The target is ribosome-binding factor A from Herpetosiphonaceae.

Target sequence: MAKNKRVEQVAEEIKTILSNAIQFEIQDPRLGFVTLTSVNVSPDLYHANINVSVMGDDTARKDSLATLDRAKGFLRRELGQQMKLRAVPELHFHLDVTIDTRQYMDTLFNQVDEERRVNPPKLDDE

Starting antibody Fv, numbered sequentially along each chain: VH: QVQLVQSGAEVKKPGASVKVSCKAFGYTFTDAYIHWVRQAPGQGLEWVGWINGGNGQTRYAQKFQGRVTMTRDTSISTAYMELSRLRSDDTAVYYCARSDIYGSPGLLDYWGQGTMVTVSS VL: DIQMTQSPSSVSASVGDRVTIACQASQSISKYLNWYQQRPGKAPQLLIYKASNLQSGVPSRFSGSGSGTDFTLTINSLQPEDFATYYCQQTQSNPLTFGGGTKLEIK

Predicted complex (target, then binder):
């Protein structure tokens, strides 16, 4: 039996849940345009390594990673509410710099920004 | 523990202004929004707007645009709501309430005790 | 603006009864619906967030359900302290809007 298949299924579900929470439920304006590029879960299911791409300059990347670190408790709570796990994994965020420019352009053209309708960025009002 | 403490009751004449304060305790003021919600006597809850504790950005309900100003002072963890050109139908209890930036959008998890503002001739 | 309609506007019930309060949004709000309890003379208190999650310290006799446009708050085995006014609130979009309230009275 492939323990890898269960780990991959858990990782895929984590990626889906966290992508949605980051897009719609983190209301910190210091969070930039973040895309989860991959999630790797340890075989014991206690650790999740999450690679993220952040659009913009080095300040935007640093601010976004710091925001994700501050939001870890909230993100783990979202996983616990939406998944049936014995223990929610610890989250480890890592910067993925290989696709930043392409993902930024794709995000701009395809983005549905419901977070901004409730808690809009200060800069886009005219 | 999170606590919001509001300024005391106010009695005003029509045409005046009122400024209500909301002092925050037990959390990082700059990591949350403060919302203002009012309730006229015997009536339901009405959202007035919000202010971001960190950057000071505001959003007001259209009904209050041009009459309401929300500000904050991060050094004393205090939010303010000023309502001008008061009318008798502005008589209400005004609440401040907190919404954490790391959580469900617009979730008002802690409320102040309310400030009664009475507008009468 | 998203309009929130609560029903009934008031209900009389006895201790031990099961009570259901409905809330309807004028357009889909996904699960971004909260419930608040307001006792006379007090500020509202959060009961349920995101349609079905109990706030810490809220008794398990309270439950919420729904998504999209139709939501319910259910109180099982009503207690004397549950006599209050209940409000739903949508947070899908600005302006944030509340239902008109449901006053729960002792019979």
């Amino acid at each position: 039996m492939a323990k890898n298949k269960r780990v991959e299924q858990v990782a895929e579900e984590i990626k889906t849940i966290l992508s949605n929470a980051i897009q719609f439920e983190i209301q910190d304006p210091r969070l930039g345009f973040v895309t989860l590029t991959s999630v790797n879960v340890s075989p014991d299911l206690y650790h999740a390594n999450i690679n993220v791409s952040v659009m913009g300059d080095d300040t935007a990347r640093k601010d976004s990673l710091a925001t994700l670190d501050r939001a870890k408790g909230f993100l783990r709570r979202e996983l616990g509410q939406q998944m049936k796990l014995r223990a929610v994994p610890e989250l480890h965020f890592h910067l993925d710099v290989t696709i930043d420019t392409r993902q930024y352009m794709d995000t701009l053209f395809n983005q549905v920004d419901e977070e901004r309708r409730v808690n809009p960025p200060k800069l886009d009002d005219e | 523990q999170v606590q919001l403490v509001q300024s005391g009751a106010e009695v005003k004449k029509p045409g005046a202004s009122v400024k209500v304060s909301c002092k925050a305790f037990g959390y990082t003021f700059t990591d949350a929004y403060i919302h203002w919600v009012r309730q006229a006597p015997g009536q339901g809850l009405e959202w007035v707007g919000w202010i971001n504790g960190g950057n000071g950005q505001t959003r007001y309900a259209q009904k209050f645009q041009g009459r309401v100003t929300m500000t904050r002072d991060t050094s004393i963890s205090t939010a303010y709501m000023e309502l001008s050109r008061l009318r008798s139908d502005d008589t209400a209890v005004y609440y401040c309430a907190r919404s954490d930036i790391y959580g469900s959008p617009g979730l008002l998890d802690y409320w102040g005790q309310g400030t009664m503002v009475t507008v009468s001739s | 603006d998203i309009q929130m309609t609560q029903s009934p506007s008031s209900v009389s019930a006895s201790v031990g009864d099961r009570v259901t309060i409905a809330c309807q949004a004028s357009q889909s709000i996904s699960k971004y619906l909260n419930w608040y309890q307001q006792r006379p003379g007090k500020a509202p208190q959060l009961l349920i967030y995101k349609a079905s999650n109990l706030q810490s310290g809220v008794p398990s006799r309270f439950s919420g359900s729904g998504s999209g446009t139709d939501f319910t708050l259910t109180i099982n085995s009503l207690q004397p302290e549950d006599f209050a006014t209940y409000y739903c609130q949508q947070t899908q979009s600005n302006p944030l809007t509340f239902g008109g309230g449901t006053k729960l009275e002792i019979k």

All structures and binding effects described here are computed predictions rather than measurements.

## Candidate 1

What does heavy I101K, which puts a positive charge in CDR-H3, do to the starting design?

Result: The modelled interface deteriorates sharply, and the change is dropped. Heavy I101 rests against target Q27 and D28, with a hydrogen bond between its backbone and that of Q27. The lysine variant cannot be placed reliably on the target, so there are no new contacts to explain the loss.

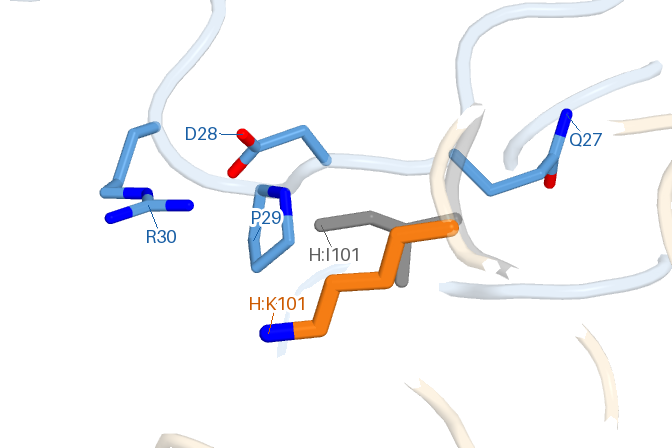
Heavy I101K is overlaid on the earlier pose, with the old side chain gray, the new one orange and target Q27, D28, P29 and R30 blue. Here and below, any dashes link polar atoms that lie close in one sampled model; some don't hold up in repeat predictions, and the text doesn't count them.

## Candidate 2

How does an aromatic ring at the same position, heavy I101F, compare with the start?

Result: This is a far better predicted binder and becomes the best design so far. Heavy F101 keeps the isoleucine's contacts and also reaches target P29. Aromatic rings often sit favorably against proline, which may explain the gain, even though heavy Y102 loses a hydrogen bond to target R30.

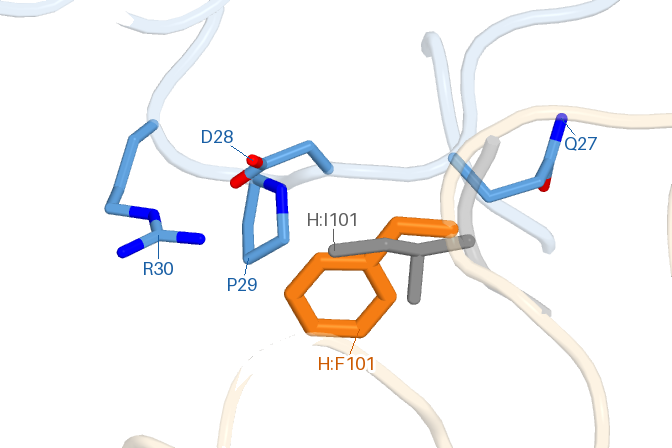
Heavy I101F is shown beside target Q27, D28, P29 and R30.

## Candidate 3

What happens when heavy Y102I makes the neighboring side chain smaller and nonpolar?

Result: The modelled interface deteriorates, so candidate 2 stays ahead. Heavy Y102 lies against target I26, D28, R70, A71 and F74 and hydrogen-bonds to D28 and R70. In a shifted pose, isoleucine keeps only the packing with R70, A71 and F74. Its shorter reach and missing hydroxyl probably account for the cost.

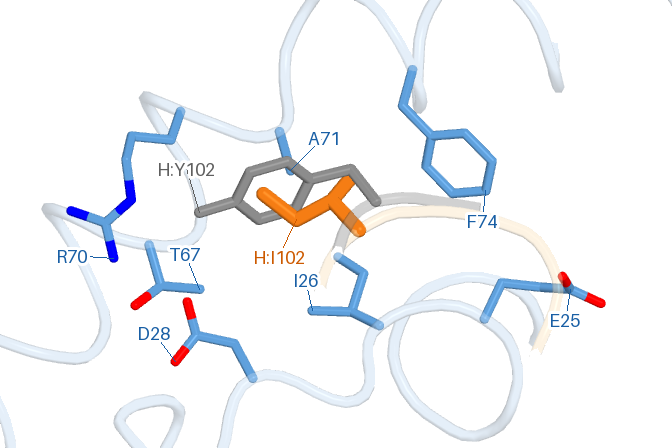
Heavy Y102I appears among target residues including I26, D28, R70, A71 and F74.

## Candidate 4

What is the effect of adding an acidic side chain to CDR-H3 with heavy G103D?

Result: Predicted binding is about the same, and glycine stays. Heavy G103 forms a main-chain hydrogen bond with the backbone of target E25, whereas aspartate makes a salt bridge with target R77. One interaction seems to offset the loss of the other.

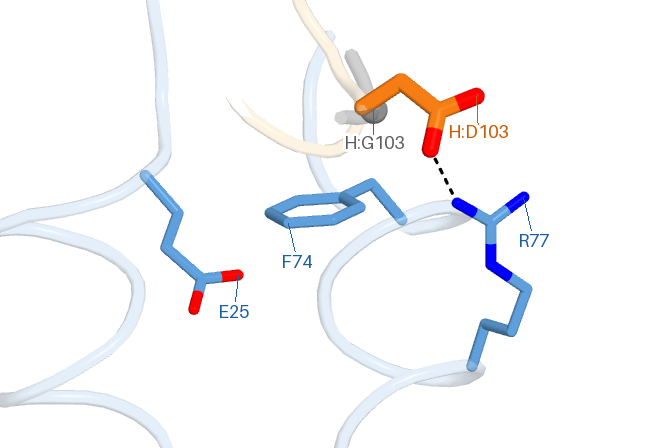
Heavy G103D is drawn with target E25, F74 and R77.

## Candidate 5

Does light L96I, which moves a side-chain branch in CDR-L3, make a difference?

Result: The modelled interface holds level, and the change is not kept. Neither isomer has a lasting contact with the target, which fits the lack of effect.

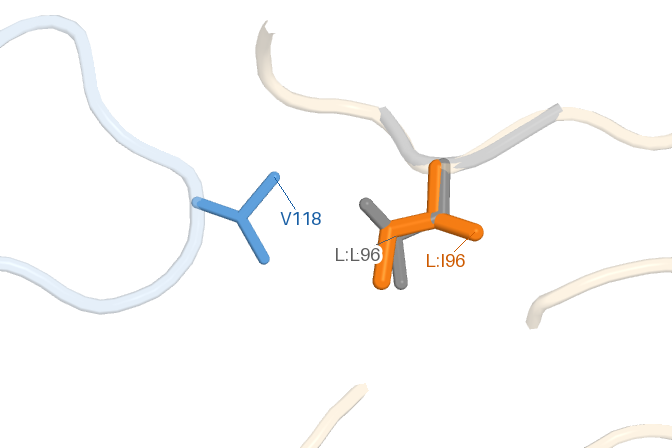
Light L96I is shown with target V118, the old binder overlaid on the new pose.

## Candidate 6

How does candidate 2 respond to heavy G54Y/Y102I, which adds a ring in CDR-H2 and removes one in CDR-H3?

Result: The modelled interface improves, and both changes enter the best design so far. Heavy G54 has no stable target contact, but tyrosine there lies against target P29 and R30. Heavy I102 again gives up the tyrosine's hydrogen bonds and meets only target R70, A71 and F74. As the pose moves, heavy T30 gains a backbone hydrogen bond to target R30, while bonds from heavy Y33 to target Q27 and from light Y49 to target Q81 disappear.

Only heavy G54Y separates this design from candidate 3, so it earns the credit, probably by covering more of the target loop. Heavy Y102I is carried along without evidence that it helps.

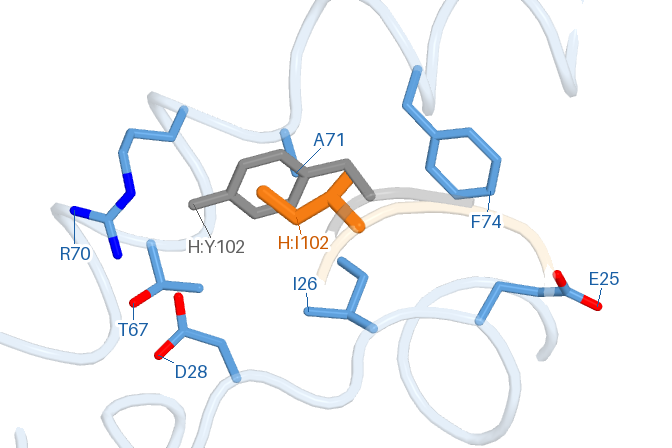
Heavy Y102I is pictured with target residues including I26, D28, R70, A71 and F74.

## Candidate 7

What follows from placing a proline in CDR-H3 with heavy S104P?

Result: The variant is a better predicted binder and replaces candidate 6 as the best design so far. Heavy S104 only grazes target E25, and the proline, in an altered pose, brushes target E25, Q27 and F74. Such faint contacts do not explain the gain. Proline restricts the backbone and may hold the loop in a suitable shape.

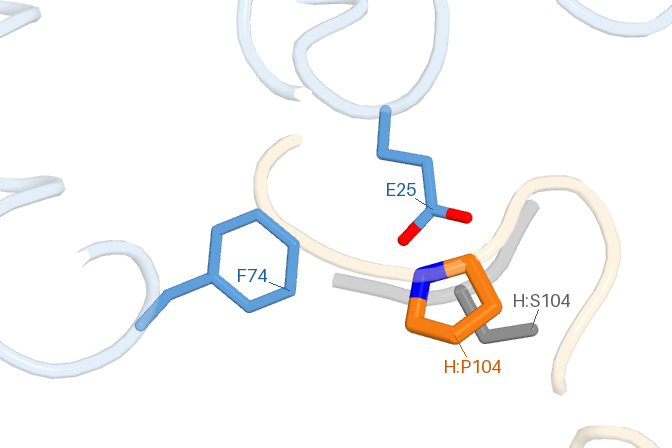
Heavy S104P is shown with target E25 and F74, the old binder overlaid on the new pose.

## Candidate 8

In this setting, what does a return to isoleucine, heavy F101I, do?

Result: It gives a far poorer predicted binder, so phenylalanine stays. Heavy I101 retains the contacts with target Q27 and D28 but no longer reaches P29, and heavy T30 loses its bond to target R30. Heavy I102 now meets target I26 and light Y49 regains its bond to target Q81, apparently without compensating. This mirrors candidate 2.

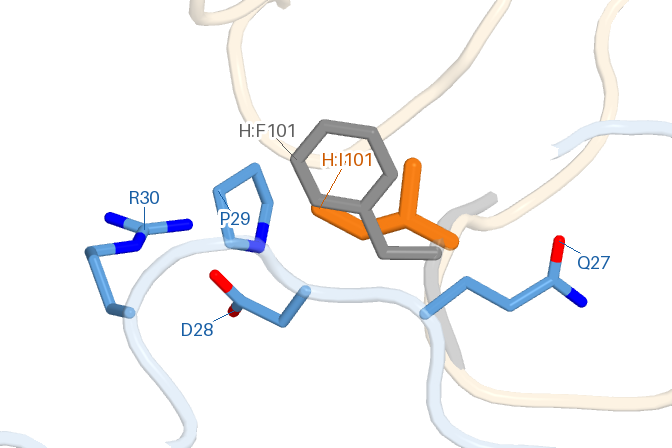
Heavy F101I appears beside target Q27, D28, P29 and R30.

## Candidate 9

How does a small polar residue fare there, in heavy F101S?

Result: Predicted binding is about level with candidate 7, which is retained. Serine loses the ring's packing against target Q27 and P29, but keeps the backbone bond to Q27 and adds hydrogen bonds to D28, one of them between backbones. The binder also resettles, letting heavy D31 form a salt bridge with target R70 and heavy Y33 bond to the backbone of target Q27. These polar contacts plausibly make up for the ring, so size alone does not govern this position.

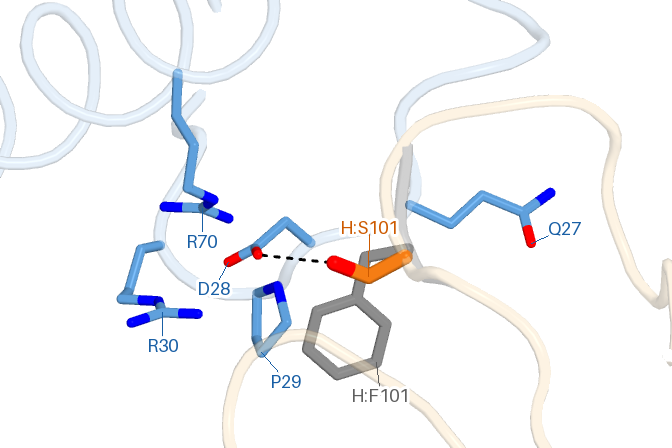
Heavy F101S is drawn with target Q27, D28, P29, R30 and R70.

## Candidate 10

What comes of removing a positive charge from CDR-H2 with heavy R59N?

Result: The modelled interface neither improves nor deteriorates, and arginine stays. Heavy R59 only skims target E126, and asparagine makes no persistent contact. The opposite charges seem to contribute little here.

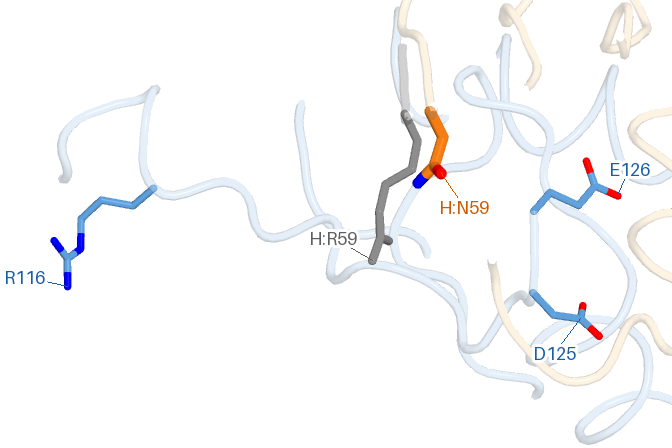
Heavy R59N is shown with target R116, D125 and E126.

## Candidate 11

What if light S93G removes a side chain from CDR-L3?

Result: This is a comparable predicted binder, and the change is set aside. The pose moves, but neither serine nor glycine engages the target consistently.

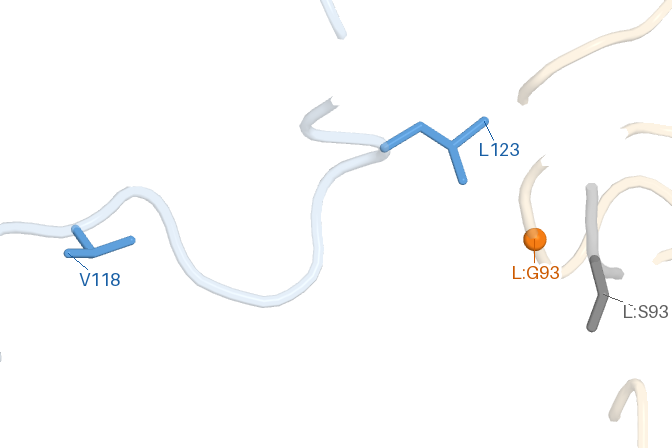
Light S93G is pictured with target V118 and L123.

## Candidate 12

How does trading an aromatic side chain for an aliphatic one, heavy Y54L, affect the design?

Result: Predicted binding is essentially unchanged, and tyrosine is kept. Leucine covers the same target residues, P29 and R30. This suggests that the position supplies mainly nonpolar packing, with no special need for a ring or hydroxyl.

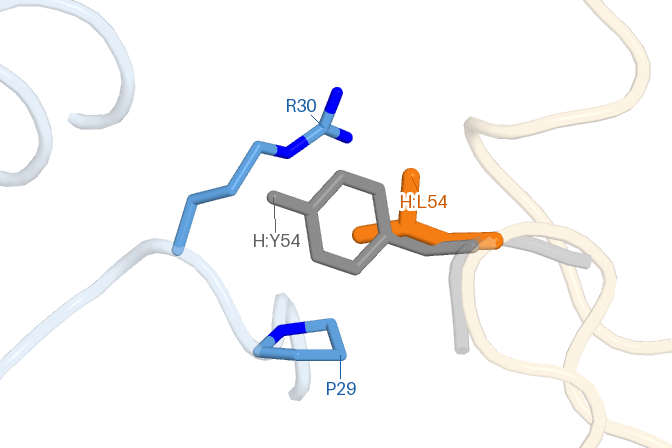
Heavy Y54L appears beside target P29 and R30.

## Candidate 13

What do two polar swaps, heavy N55T/light N94Q, do together?

Result: The modelled interface is about as good as before, and neither change is adopted. Heavy position 55 goes from a glancing touch to packing against target P29, while light position 94 loses a faint contact with target D125. The effects may be negligible or may cancel, and the pair cannot tell us which.

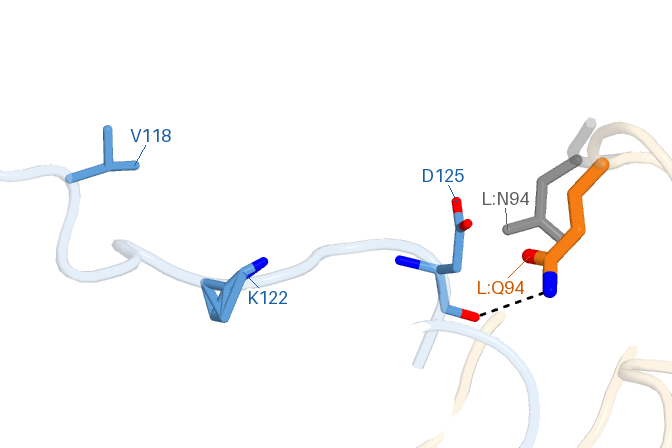
Light N94Q is drawn with target V118, K122 and D125.

## Candidate 14

What happens with heavy Y33E/R59H, which alters both CDR-H1 and CDR-H2?

Result: The pair yields a similar predicted binder and is not carried forward. Heavy Y33 leans on target Q27 and heavy R59 grazes target E126, whereas neither replacement holds a contact in the shifted pose. Both original contacts appear dispensable in this combination.

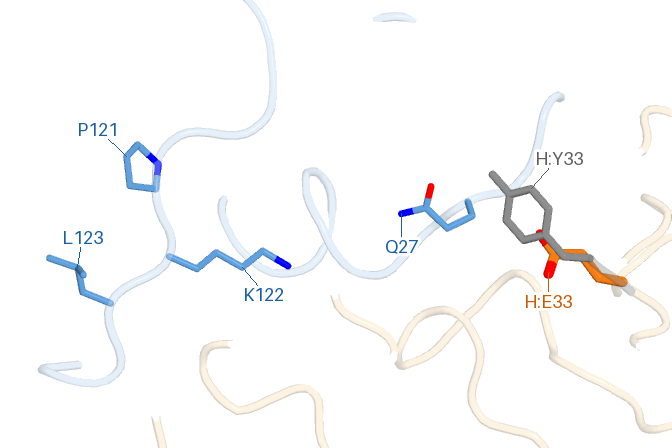
Heavy Y33E is shown with target Q27, P121, K122 and L123.

## Candidate 15

How does the design respond to a nonpolar ring in place of arginine, heavy R59F?

Result: Predicted binding stays about the same, so the change is not kept. The pose shifts, the marginal contact with target E126 goes, and phenylalanine finds no regular partner. This agrees with the other changes at heavy position 59.

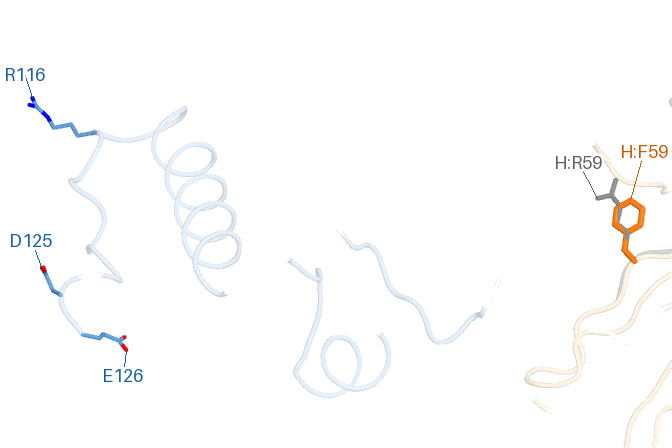
Heavy R59F appears with target R116, D125 and E126.

## What the predictions favor

Candidate 7, carrying heavy G54Y/I101F/Y102I/S104P, is the best design overall. It is a far better predicted binder than the start, and its interface is modelled with confidence.

Final sequence: VH: QVQLVQSGAEVKKPGASVKVSCKAFGYTFTDAYIHWVRQAPGQGLEWVGWINGYNGQTRYAQKFQGRVTMTRDTSISTAYMELSRLRSDDTAVYYCARSDFIGPPGLLDYWGQGTMVTVSS VL: DIQMTQSPSSVSASVGDRVTIACQASQSISKYLNWYQQRPGKAPQLLIYKASNLQSGVPSRFSGSGSGTDFTLTINSLQPEDFATYYCQQTQSNPLTFGGGTKLEIK

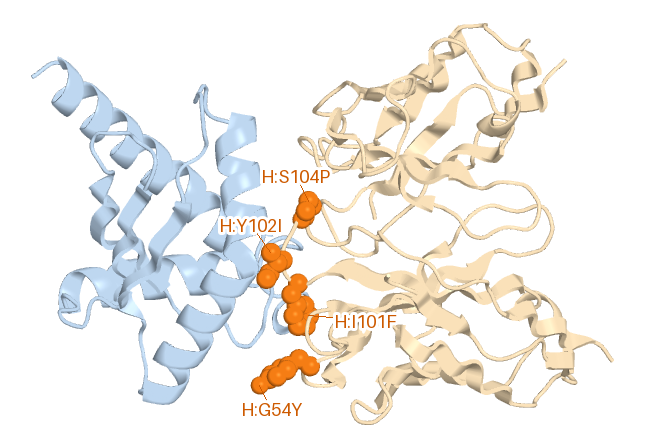
The whole final complex shows the target in pale blue, the binder in pale orange and the side chains that differ from the start as orange spheres.

The predictions favor a binder that closely engages the target loop from Q27 to R30. Heavy position 101 is central, served either by phenylalanine reaching target P29 or, in the final background, by serine hydrogen-bonding to target D28. Heavy position 54 benefits from a sizable side chain, tyrosine or leucine, against target P29 and R30. Proline is preferred to serine at heavy position 104. Heavy position 102 packs against the helical target residues R70, A71 and F74. Tyrosine beats isoleucine there in the only direct comparison, and its pairing with heavy Y54 is untested.

Polar contacts surround this core. Heavy D31 forms a salt bridge with target R30, light K50 pairs with target E25 and E78, and light Y32 hydrogen-bonds to target E25, though no candidate varies these three. The backbone of heavy G103 bonds to target E25 and Q27.

The predictions argue against lysine or isoleucine at heavy position 101, glycine at heavy position 54, and heavy Y102I on its own. They show little to gain from the changes tried at heavy position 59 or in light-chain CDR-L3, where contact with the target is faint or absent.